# Mutating a minibinder against an anti-anti-sigma factor

The target is an anti-anti-sigma factor from Pseudonocardiaceae.

Target sequence: MTAKFIGRDDGGVRTVTVIGEVDFTNACELELALTGAAARVVVELNRAVYLDSAGLRVLFAHARDGSLELVLRRGGGVEQVVTLSGLTEIAAVRYAG

Starting binder: QKLSPEFIELQAEATLDILDEFEKSGGPLSKEQFERAFEAFRKRKRAKGVSEEDLDRLKERFAKIVAALNAQRAARAARQ

Backbone model:
């Protein structure tokens, strides 16, 4: 397993922590973690080290359908692709260590 | 500069189309594949009245994301 997806619900907010590498073999797990979410969803990407087109597609689709916040790490493994994709322009962004 | 809601939606749509091309290719997108995919998108949006200026801006953004995705995929493959 190349990635872990840790979900929790608190106060109407679903938080999904992504650790490791997201690719086509596990992007469906990310999609399931986001499905049926509360009014607000936070996806923590500060410990993700790889996010390919499959993972980006899941996040983009969700951002268009609902309220999404992303937690990124400056200089982290996925900050550049997330920013260059334009996802940071349709989701709220916070930076963490 | 703040992007218009219309441009943001256009950007999201274009991104999803390009990401679909990545999945269909099974590997890095060549310059030729990217150009063909984006020209098909441009033709569809020109027909709906999207300005060439906006389409040019989108193409510039997407060349960068394609390059970054190609580099990520290549680096990962080299580690495996």
């Amino acid at each position: 397993m190349t990635a872990k997806f840790i979900g929790r619900d608190d106060g109407g907010v679903r938080t999904v922590t992504v650790i490791g590498e997201v690719d086509f073999t596990n992007a469906c797990e990310l999609e399931l973690a986001l499905t049926g979410a509360a009014a607000r969803v936070v996806v923590e990407l500060n410990r993700a080290v790889y996010l390919d087109s499959a993972g980006l597609r899941v996040l983009f689709a969700h951002a268009r359908d609902g309220s999404l916040e992303l937690v990124l790490r400056r200089g982290g493994g996925v900050e550049q692709v997330v920013t260059l994709s334009g996802l940071t322009e349709i989701a709220a962004v916070r930076y963490a260590g | 500069q703040k992007l218009s809601p219309e441009f943001i939606e256009l950007q999201a749509e274009a991104t999803l189309d390009i990401l679909d091309e990545f999945e269909k290719s099974g590997g890095p997108l060549s310059k030729e594949q990217f150009e063909r995919a984006f020209e098909a998108f441009r033709k569809r949006k020109r027909a709906k009245g999207v300005s060439e200026e906006d389409l040019d801006r989108l193409k510039e953004r997407f060349a960068k994301i394609v390059a970054a995705l190609n580099a990520q995929r290549a680096a990962r493959a080299a580690r495996q």

All structures and changes in binding described here are computer predictions, not lab measurements.

## Trial 1: I8L

I8L alters a residue on the binder's helix 1 that only grazes target E89 and I90. The variant ranks level with its parent, the starting design, which stays in place. Leucine brushes the same residues, so the branching of this side chain seems to matter little.

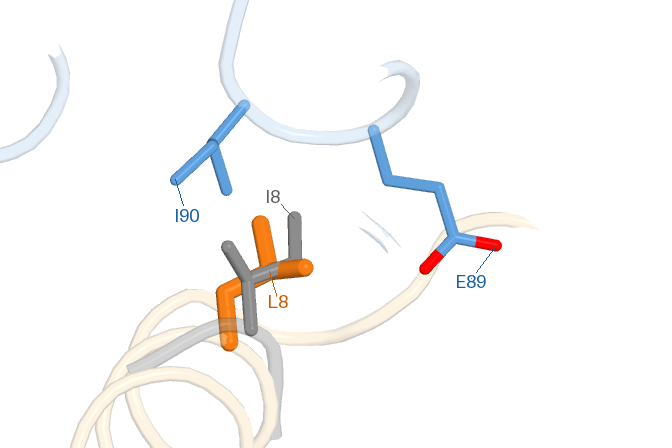
I8L beside target E89 and I90, with the old side chain in gray, the new one in orange and target residues in blue. The close-ups each come from a single predicted structure, whose polar contacts are dashed; only those that persist from model to model count as bonds in the text.

## Trial 2: R76N

Binder R76, on helix 3, lies against target Y50 and forms salt bridges with target E21 and D23. Changing it to asparagine ranks lower. N76 still meets Y50 but loses the acidic pair, probably because it is both too short and uncharged.

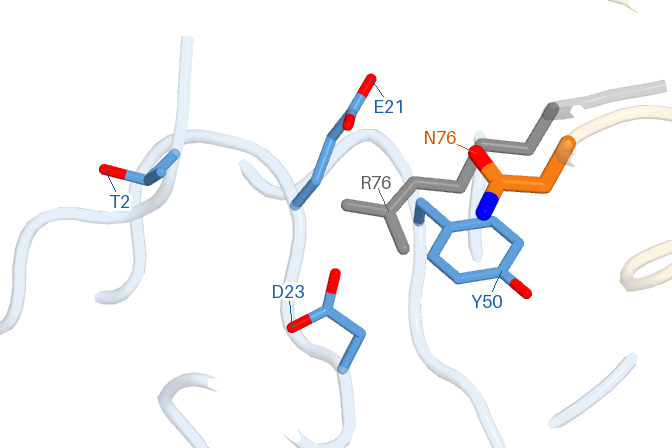
R76N with target E21, D23 and Y50.

## Trial 3: L16Y and Q72L

These mutations replace binder L16, which rests against target R57, F60 and R64, and binder Q72, which contacts target Y50 and hydrogen-bonds to the backbone of L51. The ranking hardly moves, and the parent stays.

Y16 touches target R57, A61 and R64 and bonds to the A61 backbone. L72 sits against target Y50 and V81 without the L51 bond, and binder E23 loses its bond to target S53. Gains and losses may cancel, or neither mutation may matter much.

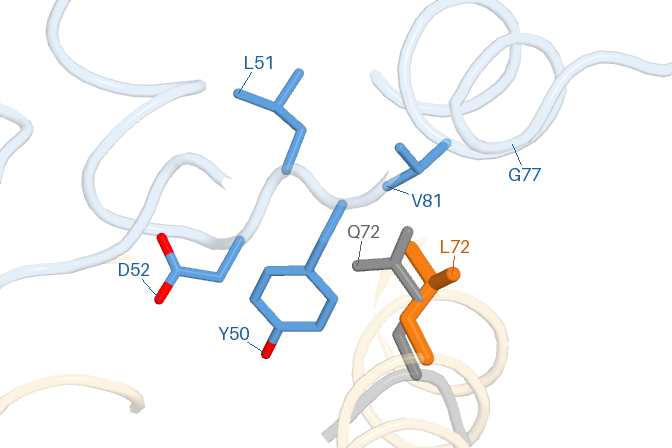
Q72L with target Y50, L51 and V81.

## Trial 4: L16A

L16A trims the binder leucine that lies across target R57, F60 and R64 to a methyl group. It ranks about the same and is not kept. A16 has no lasting contact with the target, while binder E23 trades its hydrogen bond to target S53 for a salt bridge with R57. The leucine's packing appears dispensable.

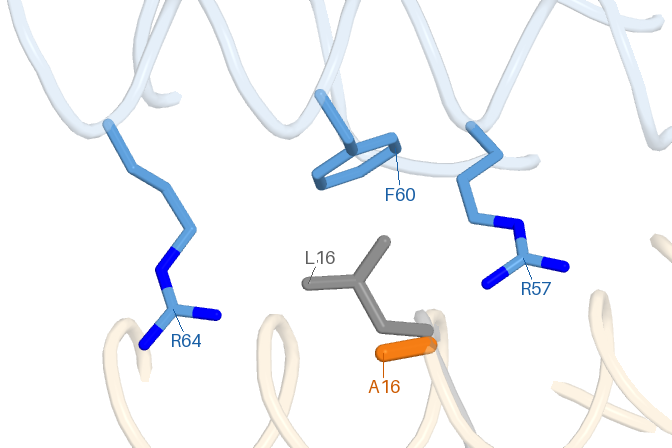
L16A with target R57, F60 and R64.

## Trial 5: T15F and L16F

Phenylalanine replaces binder T15, which touches target F60 and bonds to the S85 backbone, and binder L16, next to target R57, F60 and R64. The result is roughly a tie, leaving the parent unchanged.

F15 meets target L56, F60 and S85 but cannot make the hydrogen bond, and F16 retains R57 and F60. Binder E23 gains a salt bridge to target R57 and loses its bond to the A54 backbone. Extra aromatic surface here seems to offer no net benefit.

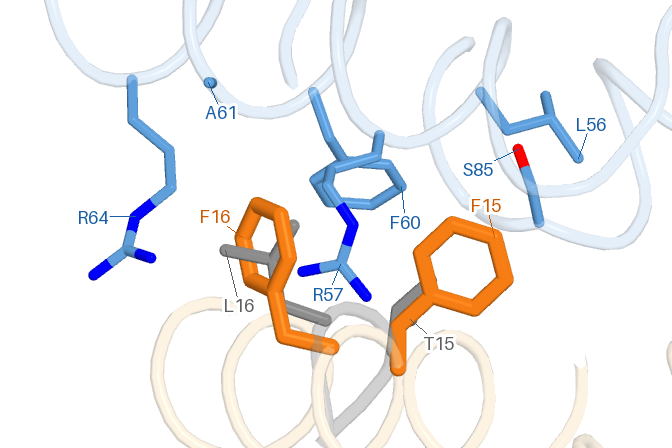
T15F and L16F with target L56, R57, F60, R64 and S85.

## Trial 6: D20G

Binder D20 makes only glancing contact with target R57, and D20G removes its side chain. The rank is essentially unchanged, so aspartate stays. G20 remains at the fringe of R57, while binder E23 pairs with that arginine and gives up its bonds to target S53 and A54. D20 apparently contributes little in this parent.

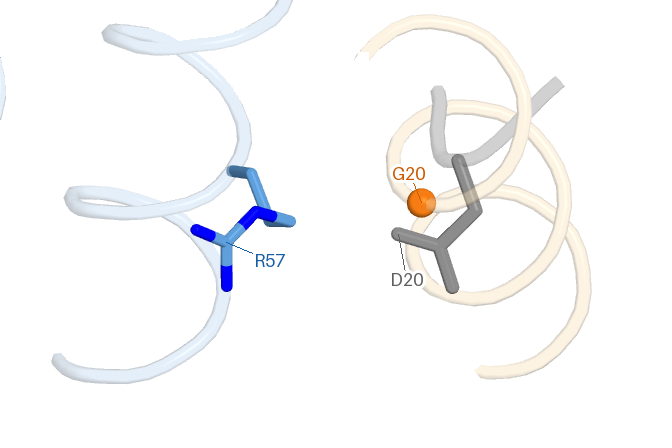
D20G with target R57.

## Trial 7: Q1S and E23D

Q1S changes the binder's first residue, which has no consistent target contact. E23D shortens a helix 1 glutamate that hydrogen-bonds to target S53 and the A54 backbone but sits near the negative charge of target D52. Together they rank higher, and both enter the new parent.

Binder D23 forms a salt bridge with target R57, S1 has no settled partner, and binder R61 loses its salt bridge to target E89. Exchanging a repulsion for an attraction at position 23 is a plausible explanation, though neither mutation is tested alone.

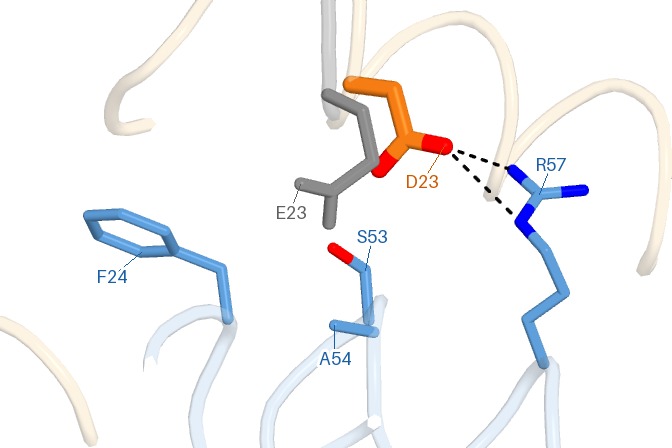
E23D with target S53, A54 and R57.

## Trial 8: L19Y

Binder L19, on helix 1, nestles against target S53, L56 and R57. With tyrosine in its place, the design ranks lower.

Y19 reaches target D52, S53, L56 and V81 and bonds to the L51 backbone. Neighboring contacts rearrange: some form, but binder T15 leaves target F60 and binder F22 leaves target S53. The larger ring may fit only by displacing helix 1.

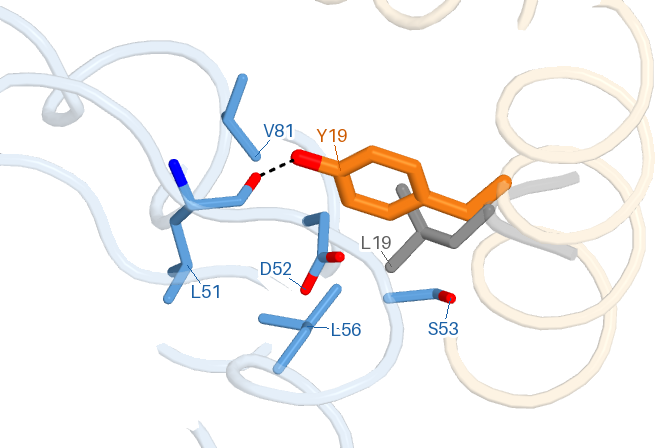
L19Y with target L51, D52, S53, L56 and V81, the old binder overlaid on the new pose.

## Trial 9: L19D

L19D puts a charge where the same leucine meets target S53, L56 and R57. The variant ranks below the parent.

D19 hydrogen-bonds to target S53 and the A54 backbone and pairs with R57. Meanwhile binder D20 loses the salt bridge it makes to R57 in the parent, and binder T15 loses its bond to target S85. The new polar contacts probably fail to repay the lost hydrophobic packing and the cost of stripping water from a carboxylate.

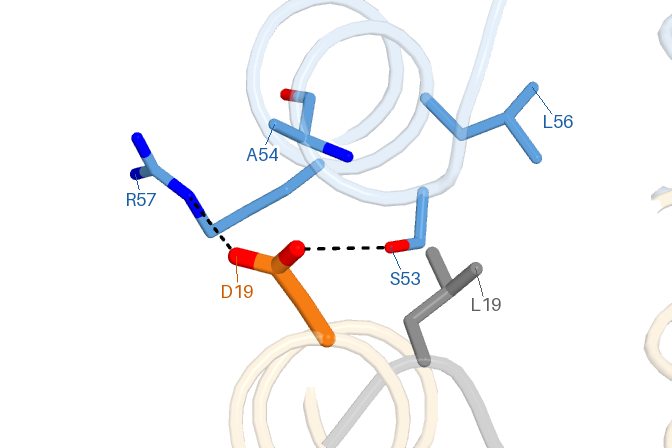
L19D with target S53, A54, L56 and R57.

## Trial 10: L16D

In this parent, binder L16 leans on target R64. Mutating it to aspartate ranks far lower.

D16 forms a salt bridge with target R57, and contacts shift widely. Binder I8 and Q11 gain partners, but A12, T15 and A68 lose interactions with target F60, S85 and Q80, respectively. Since alanine is tolerated here, losing leucine is an unlikely cause. Aspartate, a poor helix former, may instead unsettle helix 1 or pull it toward R57.

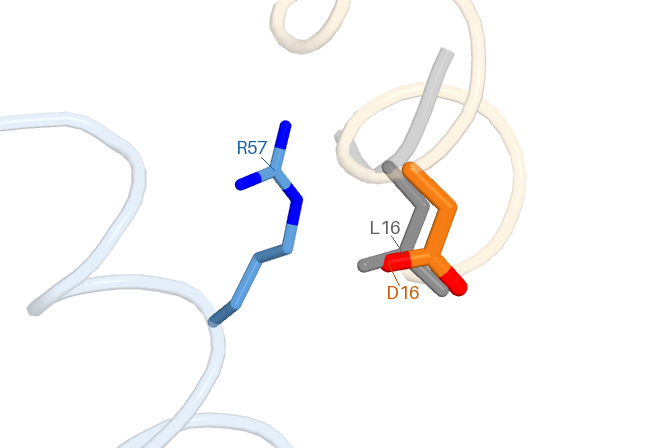
L16D with target R57, the old binder overlaid on the new pose.

## Trial 11: L16E

L16E places the longer acid at the binder position adjoining target R64. This ranks on a par with the parent and is not carried forward. E16 makes a salt bridge to R64, and binder I65 picks up target V81. Glutamate's greater reach and better fit in a helix may explain why it is tolerated where aspartate is not.

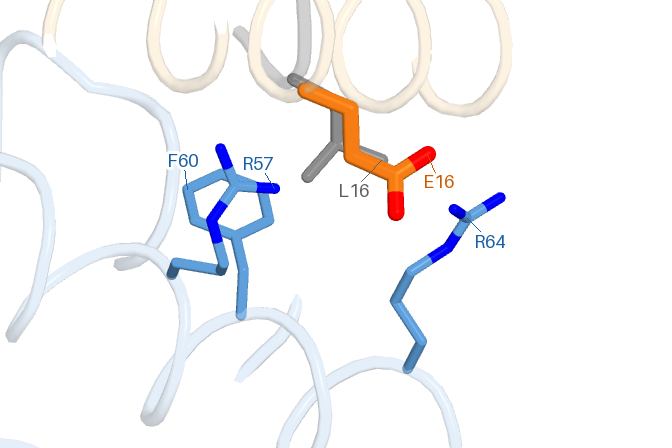
L16E with target R57, F60 and R64.

## Trial 12: L69M

On helix 3, binder L69 contacts target D52, L56 and V81. Methionine here ranks higher and becomes part of the parent.

M69 lies against target S53 and L56. Nearby, binder Q72 gains packing with target L51 and binder R73 with target Y50, while binder L16 and F22 draw back from the target. The flexible, unbranched side chain may let helix 3 settle more comfortably.

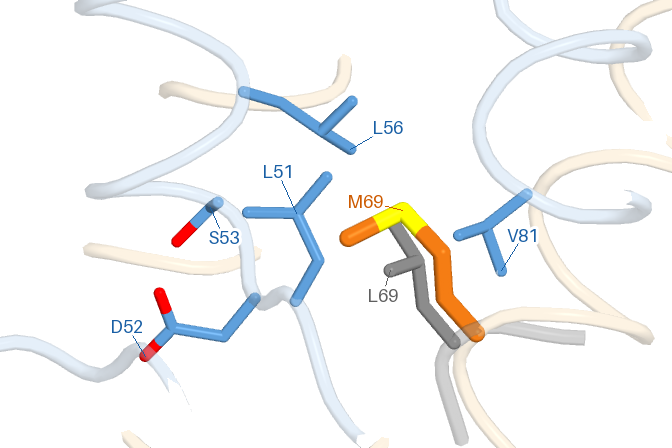
L69M with target L51, D52, S53, L56 and V81.

## Trial 13: L19F

L19F swaps the binder leucine touching target S53, L56 and R57 for an aromatic ring. The design drops in rank. F19 merely skims S53, and despite some new contacts elsewhere, binder M69 loses target L56 and binder Q72 loses its packing with target L51. As with tyrosine, the site seems to need leucine's shape as well as a hydrophobic surface.

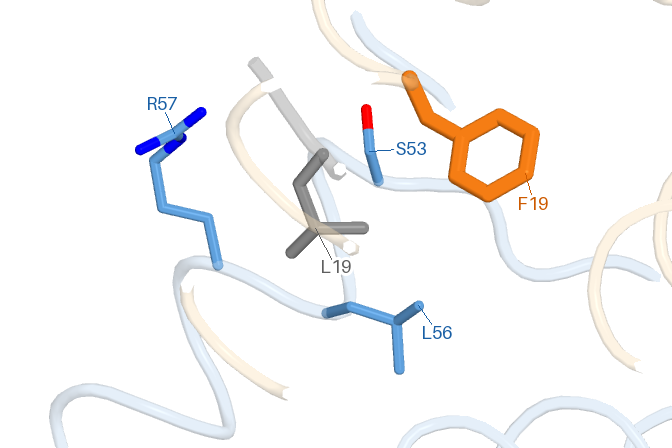
L19F with target S53, L56 and R57.

## Trial 14: R76F

Phenylalanine takes the place of binder R76, the partner of target E21, D23 and Y50. It ranks lower than the parent. F76 sits against E21 and Y50 but cannot form salt bridges, which suggests that packing alone is no substitute for positive charge at this acidic patch.

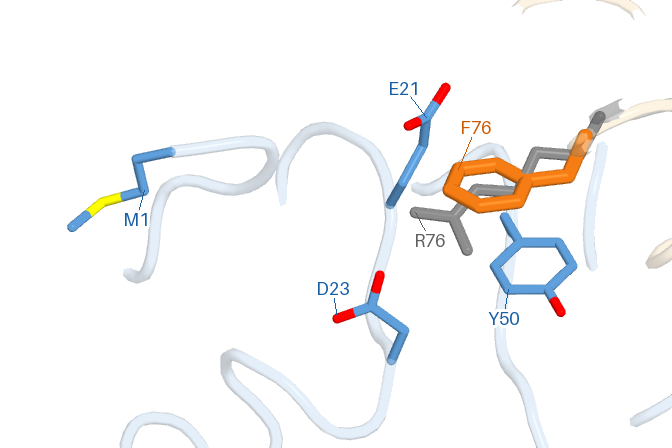
R76F with target E21, D23 and Y50.

## Trial 15: L16E and K64E

Glutamate replaces both binder L16, now only loosely touching target R57, F60 and R64, and binder K64, which lies along target L84. The pair ranks lower.

E16 forms a salt bridge with target R64 and binder E64 still meets L84, so the contacts do not explain the drop. L16E is neutral in an earlier parent, which casts suspicion on the charge reversal at 64 without isolating it.

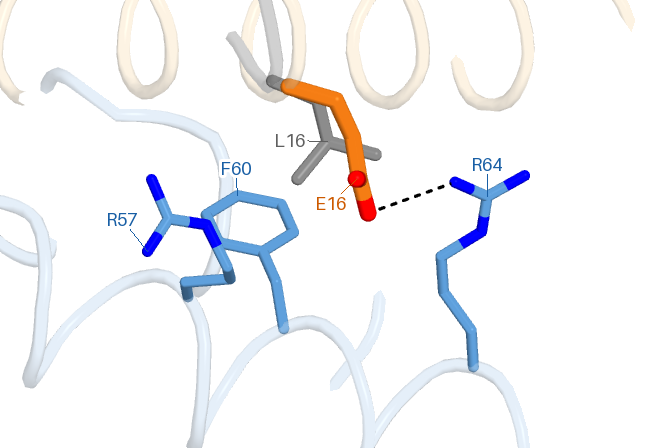
L16E with target R57, F60 and R64.

## Trial 16: F22H

Binder F22, on helix 1, has only a marginal contact with target S53 in this parent. Histidine in its place ranks far lower.

H22 holds no stable target contact, and on helix 3, binder A68, M69 and Q72 lose packing with target Q80, L56 and L51, respectively. Those indirect losses suggest that phenylalanine supports the binder's own fold in a way the more polar ring cannot.

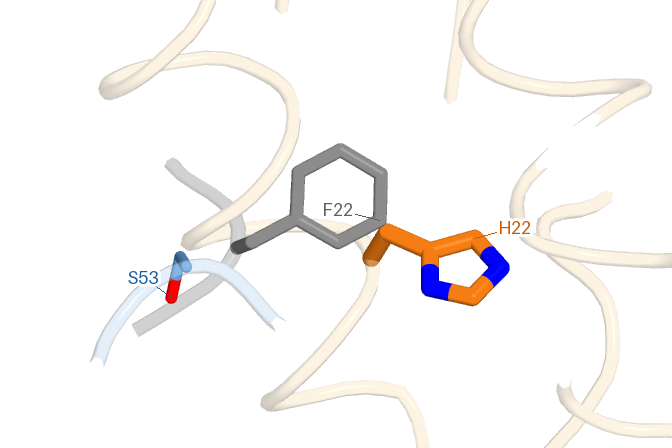
F22H with target S53.

## Trial 17: Q72W and R76Y

Aromatic residues replace binder Q72, which touches target Y50, L51 and V81 and bonds to the L51 backbone, and binder R76, which engages target E21, D23 and Y50. This variant falls far below the parent.

W72 contacts target Y50, Q80 and V81, and Y76 touches Y50 and hydrogen-bonds to E21. The backbone bond and the salt bridges disappear, as do the contacts of binder L3, K64 and A68 with target E89, L84 and Q80. Lost charge and added bulk may both contribute.

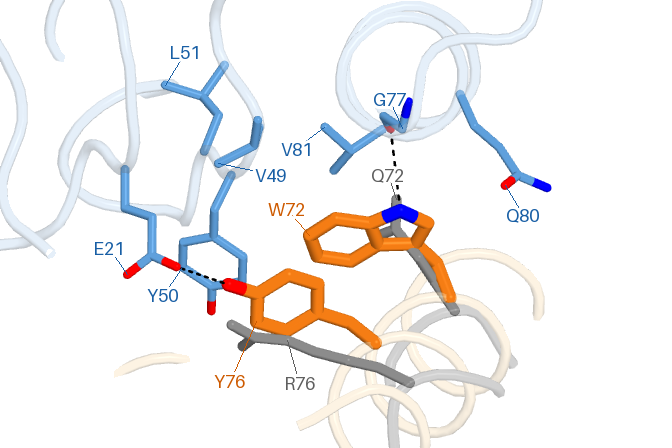
Q72W and R76Y with target E21, Y50, L51, Q80 and V81, the old binder overlaid on the new pose.

## Trial 18: R76Y

On its own, R76Y replaces the binder arginine beside target E21, D23 and Y50 while leaving Q72 intact. It ranks lower, though less severely than the double mutant.

Y76 rests against target E21 and Y50, but its hydrogen bond to E21 seems a poor replacement for the salt bridges. The comparison also implies that Q72W adds harm, at least alongside Y76.

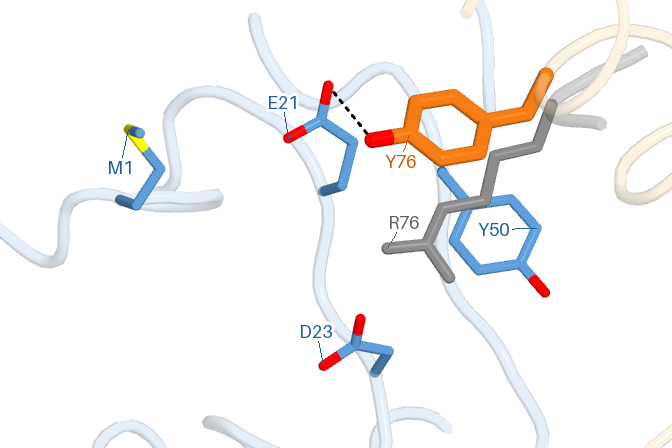
R76Y with target E21, D23 and Y50.

## Trial 19: I65F

Binder I65, on helix 3, sits against target L84 and S85. With phenylalanine there, the design ranks far higher, and the mutation is kept.

F65 retains those contacts and extends to target L56, while binder R73 lets go of target Y50. The ring probably fills hydrophobic space between L56 and L84 that isoleucine cannot span.

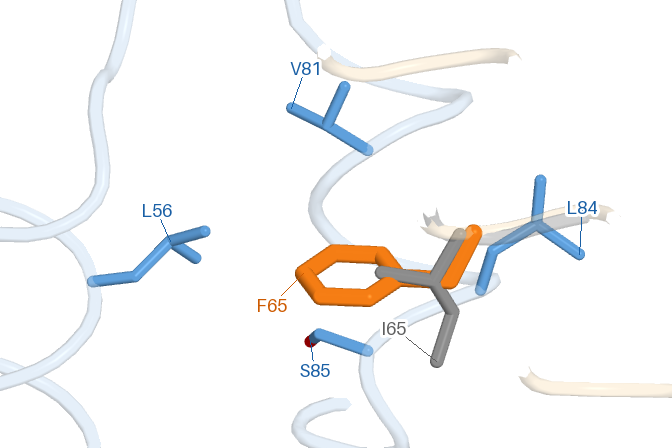
I65F with target L56, V81, L84 and S85.

## The design with Q1S, E23D, I65F and L69M

The best design overall carries these four mutations. It ranks far higher than the start, and its interface is predicted with confidence.

Final sequence: SKLSPEFIELQAEATLDILDEFDKSGGPLSKEQFERAFEAFRKRKRAKGVSEEDLDRLKERFAKFVAAMNAQRAARAARQ

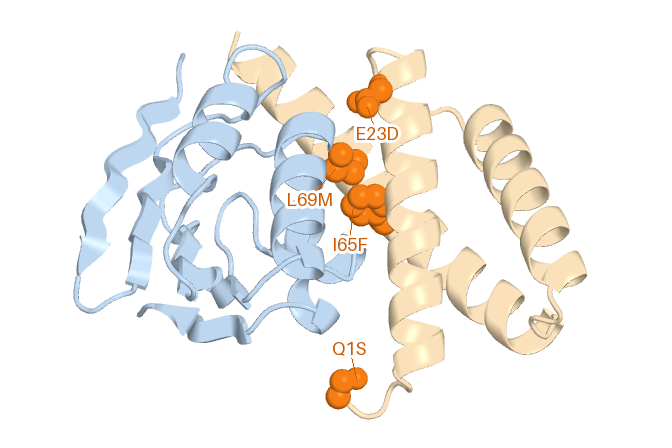
The final complex, with the target in pale blue, the binder in pale orange and the side chains changed by Q1S, E23D, I65F and L69M as orange spheres.

## What this target wants from a binder

The predictions favor a closely fitted hydrophobic center around target L56. Phenylalanine at binder position 65 gives the largest single gain and spans target L56, L84 and S85. Flexible methionine suits position 69, where it finally touches target D52, S53, L56 and V81. Position 19 does best as leucine, which outranks tyrosine, phenylalanine and aspartate.

Around that center, the predictions favor complementary charge. Binder R76 outranks every neutral replacement tried opposite target E21 and D23, and binder R79 also pairs with E21. On helix 1, binder D20 and D23 pair with target R57, and binder E9 with target R64. The evidence for these acids is weaker: E23D is tested only with Q1S, whose serine ends up bonded to target E89, while D20G is neutral in the starting design and E9 is never varied.

Binder positions 8, 15 and 16 accept some change without improving. The things to avoid are aspartate at 16, rings or aspartate at 19, histidine in place of F22, and loss of the positive charge at 76. K64E and Q72W are also suspect, though each is seen only in combination. Several lower-ranked variants gain a salt bridge or hydrogen bond, so a new contact is worth weighing against whatever it displaces in the predicted interface.